# Shaping a minibinder against pdtaR

The starting design is a 70-residue minibinder whose three helices all touch a largely helical patch on its target, the putative transcriptional regulatory protein pdtaR from Palleronia abyssalis.

The target sequence, possibly a single domain: MQGKRILLVEDDTLIAMDIAMSLQDQGYTVSGPVRNEAEAFDLLTRETPDIAILDVHLGRDTDSFGIAKELRHRNIPLFFLTGYSEATIDVPDTLVGTTRLGKPVATKHLLRTIEAELAD

The starting binder: SRARLAISILRRYGEKNPELQRKAKELFEKAKRAFERYLASRSPEDRAAFKKAKDELIDFLEDYEKEQNQ

In silico complex, binder last:
């Protein structure tokens, strides 16, 4: 699992840096982190991540579902991070079955989820 | 995590406190520059510098909240 490239999509930059440091401590390479769809699509023109971690919400009225659909089209594994109150959030039909982790997520649980998704 | 709590402090108090916003932004930009150096070098020294800059921001916000609750 070391050397794998992770795309992290999170609009809160301090949170994103904290997650990215934890992932790099475990030997992963973090692409981005990026904050929105435009940045994510720009990065995808230059890199192909091995897996993506997407916060469901990217601001007040924006979600990450457009990014998720593009990643699925490219056959890149992904999972969502959801807010505490978003455990039952309605995802588009094409994204049903995508793994979702509730925030706050323990580092151990995050790493196990990455490993599980990459093994598929 | 301490980072999540620190962000909530800034969100809660920042809109009505320009000095808090200015100082928090200063410390945030310092941490971001240190983070970018660490990403490029991957050196233990740059990792430690990033962690120190991040902790300085978090400590500032936590100390601010404690002063507000006195």
């Amino acid at each position: 699992m070391q050397g794998k490239r992770i795309l992290l999509v999170e609009d809160d930059t301090l949170i994103a840096m904290d997650i990215a440091m934890s992932l790099q401590d475990q030997g992963y390479t973090v692409s981005g982190p990026v904050r929105n769809e435009a940045e994510a699509f720009d990065l995808l023109t230059r890199e192909t991540p091995d897996i993506a971690i997407l916060d469901v919400h990217l601001g007040r009225d924006t979600d990450s579902f457009g990014i998720a659909k593009e990643l699925r089209h490219r056959n890149i594994p992904l999972f969502f991070l959801t807010g505490y109150s978003e455990a039952t959030i309605d995802v588009p039909d094409t994204l049903v079955g995508t793994t979702r982790l509730g925030k706050p997520v323990a580092t151990k649980h995050l790493l196990r989820t990455i490993e599980a998704e990459l093994a598929d | 995590s301490r980072a999540r709590l620190a962000i909530s402090i800034l969100r809660r108090y920042g809109e009505k406190n320009p000095e808090l916003q200015r100082k928090a932004k200063e410390l945030f930009e310092k941490a971001k520059r240190a983070f970018e150096r660490y990403l490029a070098s991957r050196s233990p020294e740059d990792r430690a510098a990033f962690k120190k800059a991040k902790d300085e921001l978090i400590d500032f916000l936590e100390d601010y909240e404690k002063e507000q609750n006195q």

The binder's Ile7, Phe28, Lys54 and Leu57 gather around target Leu14, while its Phe35 and Phe50 cover target Met17 and its neighbours. Salt bridges join binder Lys54 to target Asp18 and binder Arg47 to target Asp25.

All structures and outcomes here come from a model's predictions, not from experiments. Each design is built from, and compared with, the best one so far, called the parent.

## 1. What does Y38M do?

Tyr38, in the binder's second helix, rests against target Gln24. With methionine there, the design is more likely to bind, by the model, and becomes the parent. Met38 reaches target Met21, and binder Arg42 now leans on target Gln24. A flexible, nonpolar side chain probably suits the greasy Met21 surface.

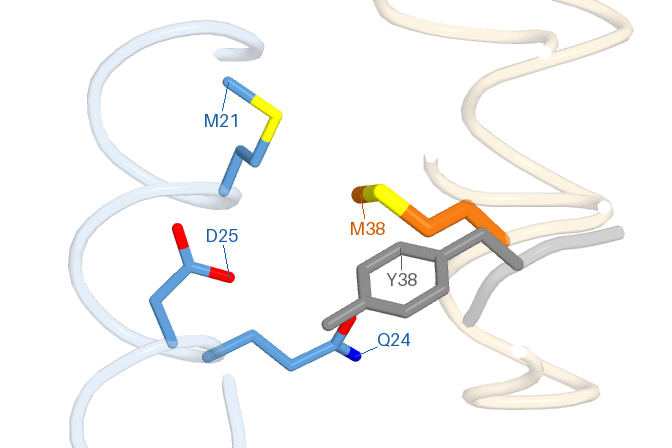
Y38M beside target Met21, Gln24 and Asp25, with the old side chain gray, the new one orange and target residues blue. Each close-up shows one of several predicted models, with close polar atoms joined by dashes; the discussion ignores those that don't recur across predictions.

## 2. How does F28Y/L57F fare?

In this parent, binder Phe28 only grazes target Leu14, while Leu57 sits against it. The model finds the double mutant far less likely to bind and cannot place it confidently. Larger side chains may crowd Leu14, though either mutation could be responsible.

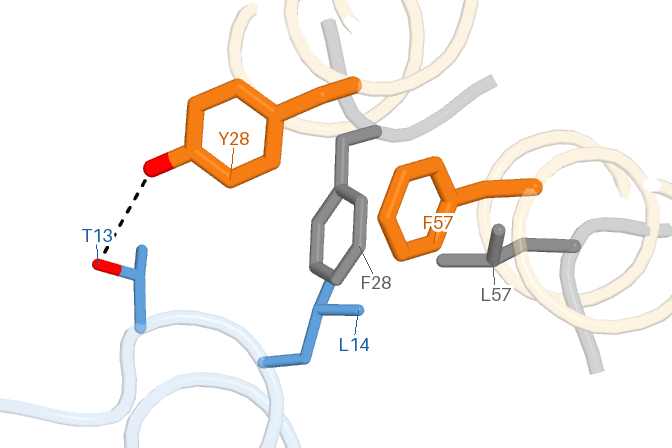
F28Y/L57F near target Thr13 and Leu14.

## 3. What comes of R4Y/I7V?

In the binder's first helix, Arg4 just brushes target Lys103, and Ile7 touches target Asp12, Leu14 and Ile15. Binding becomes far more likely in the model, making this the new parent.

Tyr4 lies against target Ile15, Lys103 and Pro104, while Val7 keeps isoleucine's partners. Binder Ala3 shifts from target Leu14 to Asp18, Ser1 hydrogen-bonds to that aspartate, and Lys32 meets target Met17. Replacing a positive charge near a lysine with a broad ring plausibly helps, but neither mutation is tested alone.

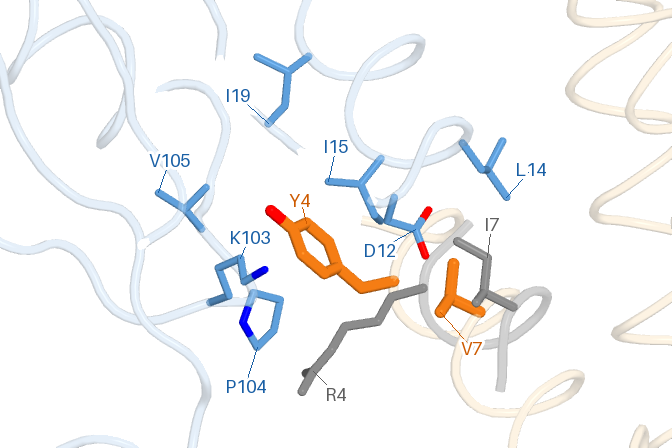
R4Y/I7V among target residues including Asp12, Leu14, Ile15, Lys103 and Pro104.

## 4. What happens with V7Y/F35Y?

Binder Val7 contacts target Asp12, Leu14 and Ile15, and Phe35, in helix 2, covers target Met17, Ala20 and Pro33. With tyrosine at both, the design is predicted to be far less likely to bind. No reliable arrangement emerges, so crowding at 7 and a poorly accommodated hydroxyl at 35 are only guesses.

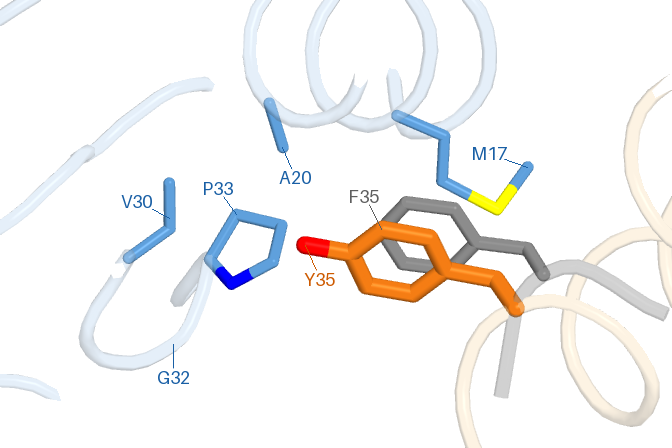
F35Y near target Met17, Ala20 and Pro33.

## 5. Where does M38H/R47K lead?

Binder Met38 touches target Met21 and has a backbone hydrogen bond with target Gln24. Arg47, in the binder's third helix, touches Met21 too and pairs with target Asp25. By the model, this design is far less likely to bind.

His38 hydrogen-bonds to Gln24 but leaves Met21, while Lys47 keeps arginine's partners. Binder Phe28 and Lys32 also lose touch with target Met17. Thinner cover over these methionines may be the cost.

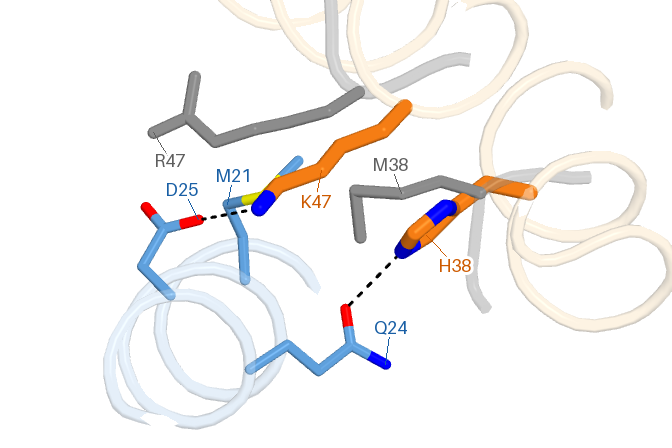
M38H/R47K beside target Met21, Gln24 and Asp25.

## 6. What does F50K change?

Phe50, in the binder's third helix, spans target Met17 and Met21. This mutation alone makes binding far less likely in the model, which settles on no trustworthy complex. Lysine presumably puts a charge where the methionines favor a nonpolar ring.

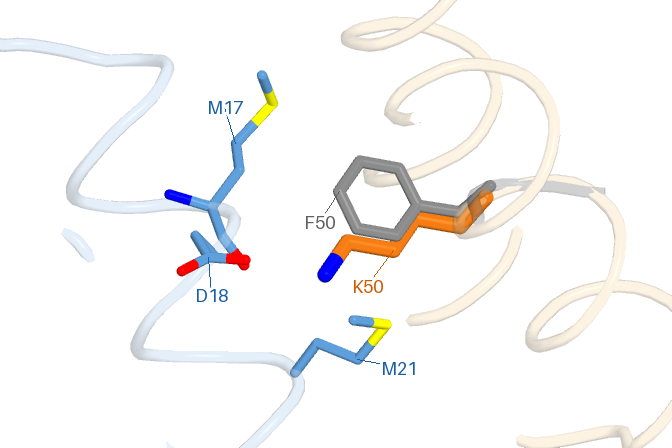
F50K laid onto the parent's pose, by target Met17, Asp18 and Met21.

## 7. What about R47K alone?

Binder Arg47 lies along target Met21 and forms a salt bridge with target Asp25. The lysine version is less likely to bind, by the model. It keeps the bridge and rests on Asp25, but leaves Met21. Since lysine does reach Met21 in design 5, the more general difference may be arginine's broad charged tip, which pairs well with a carboxylate.

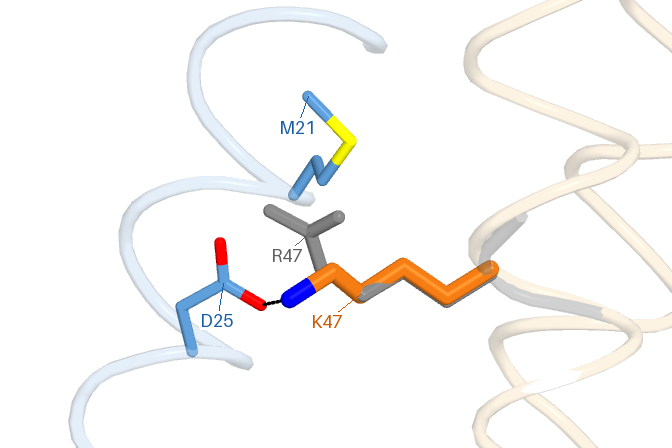
R47K beside target Met21 and Asp25.

## 8. How does V7Y/K32Y turn out?

Binder Val7 sits against target Asp12, Leu14 and Ile15, and Lys32, in helix 2, against target Met17. The model rates the pair of tyrosines far less likely to bind. Tyr7 trades Leu14 for target Tyr84, while Tyr32 keeps Met17 and adds target Thr13. Both designs with Tyr7 fall sharply, hinting that the ring is too large here, though neither isolates it.

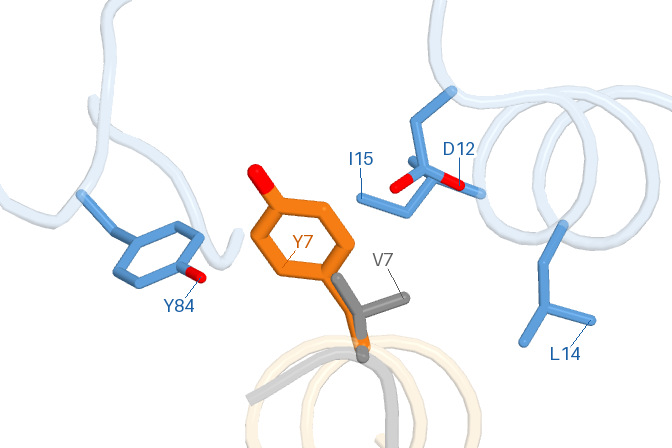
V7Y with target Asp12, Leu14, Ile15 and Tyr84.

## 9. What follows from F35W/R47E?

Binder Phe35 covers target Met17, Ala20 and Pro33, while Arg47 engages target Met21 and Asp25. Binding is predicted to be far less likely. Trp35 keeps the same partners, but Glu47 puts a negative charge beside Asp25. Repulsion is a likely contributor, even though binder Lys51 takes over the salt bridge. Binder Phe28 and Lys32 also slip off Met17.

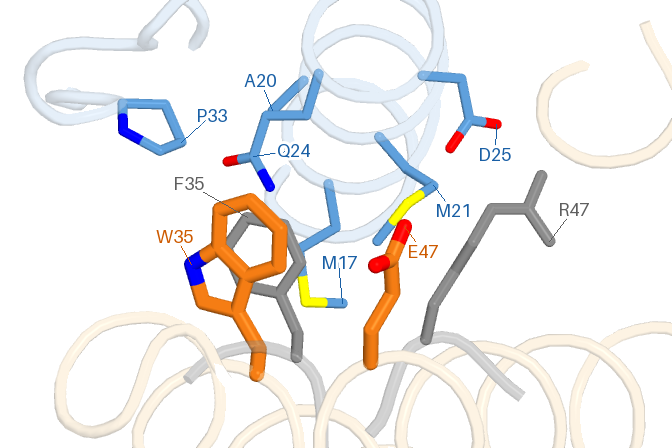
F35W/R47E near target Met17, Ala20, Met21, Asp25 and Pro33.

## 10. What is the effect of A3V/R42L?

Binder Ala3, in helix 1, touches target Asp18, and loop residue Arg42 hydrogen-bonds to target Thr29. The model judges this design less likely to bind. Val3 adds target Leu14 and Ile15, but Leu42 only skims target Gln24. The hydrogen bonds made by binder Ser1, Met38 and Arg42 disappear, which may outweigh the added nonpolar contact.

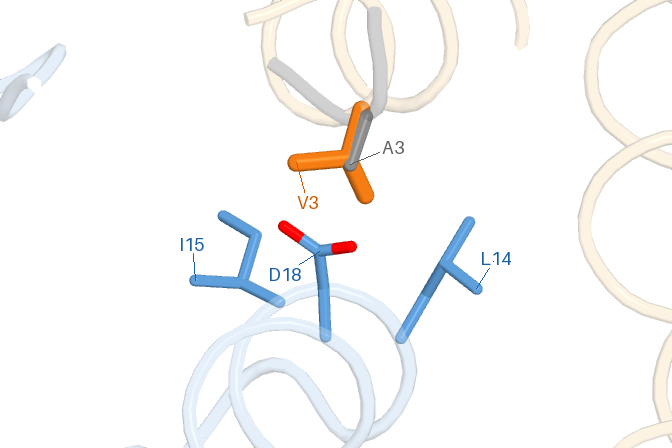
A3V beside target Leu14, Ile15 and Asp18.

## 11. How does K32H/F35R compare?

Binder Lys32 and Phe35 share target Met17, and the ring also meets target Ala20 and Pro33. The mutant comes out far less likely to bind, with no dependable placement in the model. Arginine's charge probably suits this nonpolar patch poorly, although histidine may contribute.

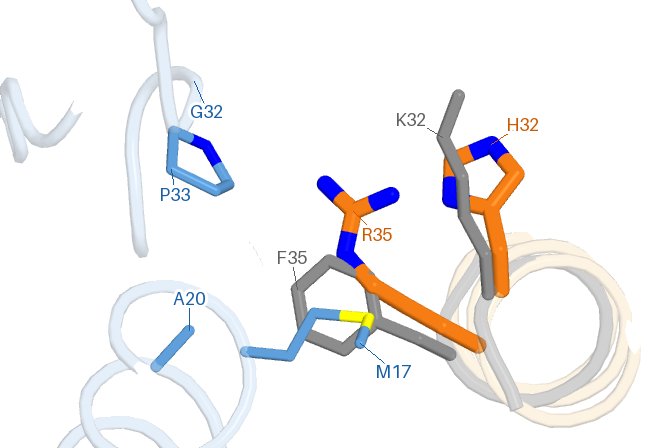
K32H/F35R laid onto the parent's pose, by target Met17, Ala20, Gly32 and Pro33.

## 12. What does A6F do?

Ala6, in the binder's first helix, makes only glancing contact with target Leu14. Phenylalanine leaves the design far less likely to bind, by the model. The ring does reach Leu14, but binder Val7 loses target Leu14 and Ile15, and Ala3 moves onto them from target Asp18. The added bulk seems to displace a helix that already fits.

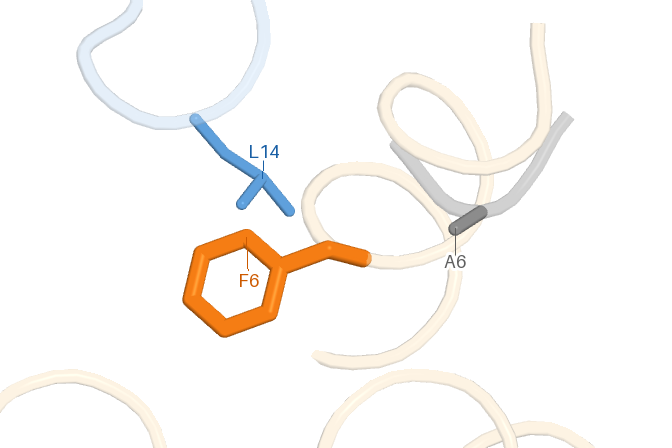
A6F next to target Leu14.

## 13. What happens with M38Y/R47L?

Binder Met38 and Arg47 both touch target Met21, and bond with target Gln24 and Asp25 respectively. In the model, binding becomes far less likely. Tyr38 merely brushes Gln24, and Leu47 keeps Met21 but cannot form a salt bridge. Both losses plausibly matter, given designs 1 and 9.

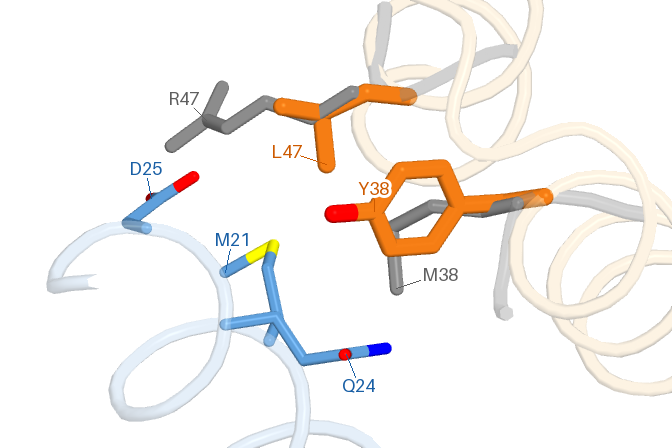
M38Y/R47L beside target Met21, Gln24 and Asp25.

## 14. How does F35Y/R47K fare?

Binder Phe35 rests on target Met17, Ala20 and Pro33, and Arg47 on target Met21 and Asp25. This design is far less likely to bind, the model predicts. Both new residues keep those partners, but binder Lys32 and Met38 lose their contacts, while Lys51 gains Met21. The drop exceeds that of R47K alone, suggesting that the hydroxyl at 35 adds a penalty.

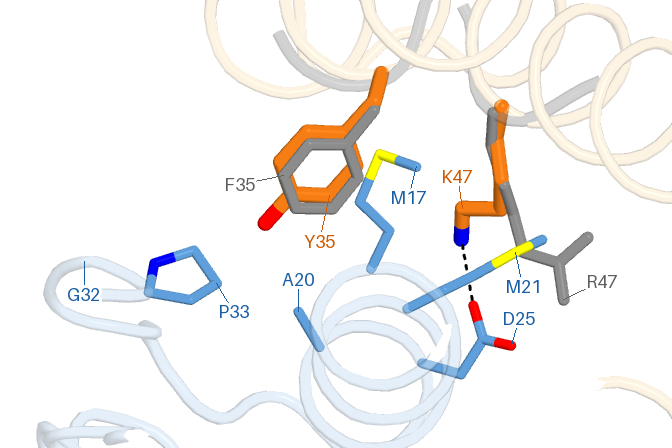
F35Y/R47K near target Met17, Ala20, Met21, Asp25 and Pro33.

## 15. What comes of Q21K/F50Y?

The binder's Gln21, in helix 2, has no lasting contact with the target, while Phe50 lies across target Met17 and Met21. The model makes this pair far less likely to bind. Lys21 stays off the interface, Tyr50 keeps both methionines, and binder Met38 loses its backbone hydrogen bond. These contacts hardly explain so large a drop, though burying a hydroxyl might.

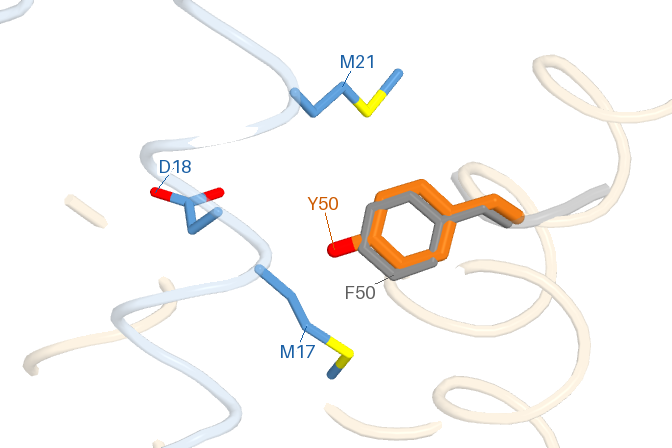
F50Y beside target Met17, Asp18 and Met21.

## 16. Where does K32F/K51L lead?

Binder Lys32 touches target Met17, and Lys51, in helix 3, grazes target Met21. The result is less likely to bind, by the model. Phe32 meets target Thr13 and Met17, and Leu51 settles onto Met21, but binder Ser1 loses its hydrogen bond to target Asp18. The contacts give no clear cause, though removing positive charge near an acidic surface may hurt.

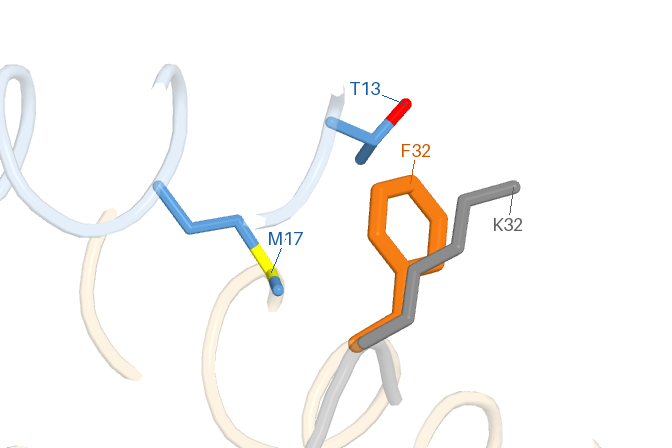
K32F with target Thr13 and Met17.

## 17. What does A3V/E36W change?

Binder Ala3 touches target Asp18, while Glu36, in helix 2, has no consistent partner on the target. The model finds this design more likely to bind, and both mutations are kept.

Val3 again adds target Leu14 and Ile15, and Trp36 lies against target Gly32 and Pro33. Binder Lys32 gains target Thr13, while Ser1 loses its hydrogen bond and Phe28 leaves target Met17. A flat ring probably suits the glycine and proline loop, but neither mutation is tested alone.

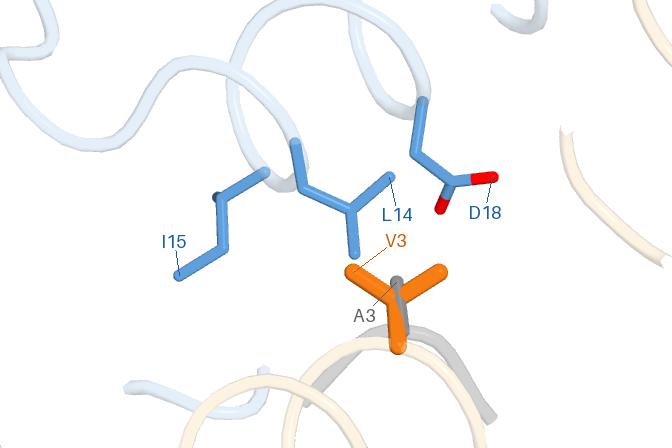
A3V against target Leu14, Ile15 and Asp18.

## What pdtaR wants from a binder

Design 17 is the best overall. It carries A3V/R4Y/I7V/E36W/Y38M, has a confidently predicted interface and is far more likely to bind than the start, by the model.

Its sequence: SRVYLAVSILRRYGEKNPELQRKAKELFEKAKRAFWRMLASRSPEDRAAFKKAKDELIDFLEDYEKEQNQ

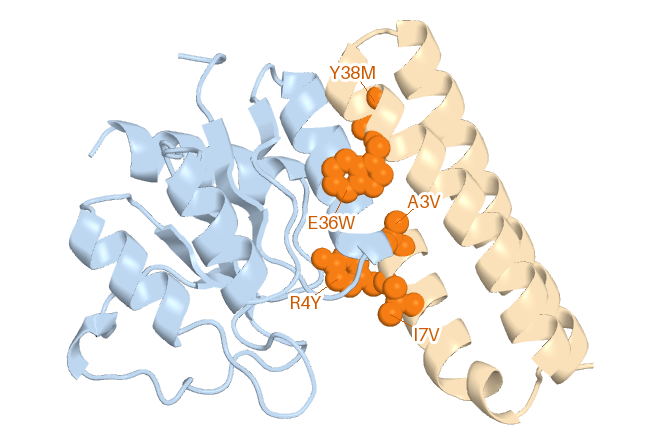
The final complex, with the target pale blue, the binder pale orange and side chains that differ from the start as orange spheres.

The predictions favor close nonpolar cover over target Leu14, Ile15, Met17 and Met21. On the binder, that means phenylalanine at 28, 35 and 50, leucine at 57, methionine at 38 and compact side chains at 3, 6 and 7. New aromatic rings fit at 4 and 36, where they reach the target loops holding Pro104 and Pro33, although each arrives with a second mutation.

Around that core, the model favors positive charges facing the target's aspartates: Lys54 for Asp18, and Arg47, in preference to lysine, for Asp25. Binder Lys32 and Arg42 also stay, the latter ending with a hydrogen bond to the backbone of target Tyr28.

The clearest predicted liabilities are lysine at binder position 50 and a bulky ring at 6. Paired mutations also argue, less directly, against tyrosine at 7 or 50, any tested replacement of Phe35, and a neutral or acidic residue at 47.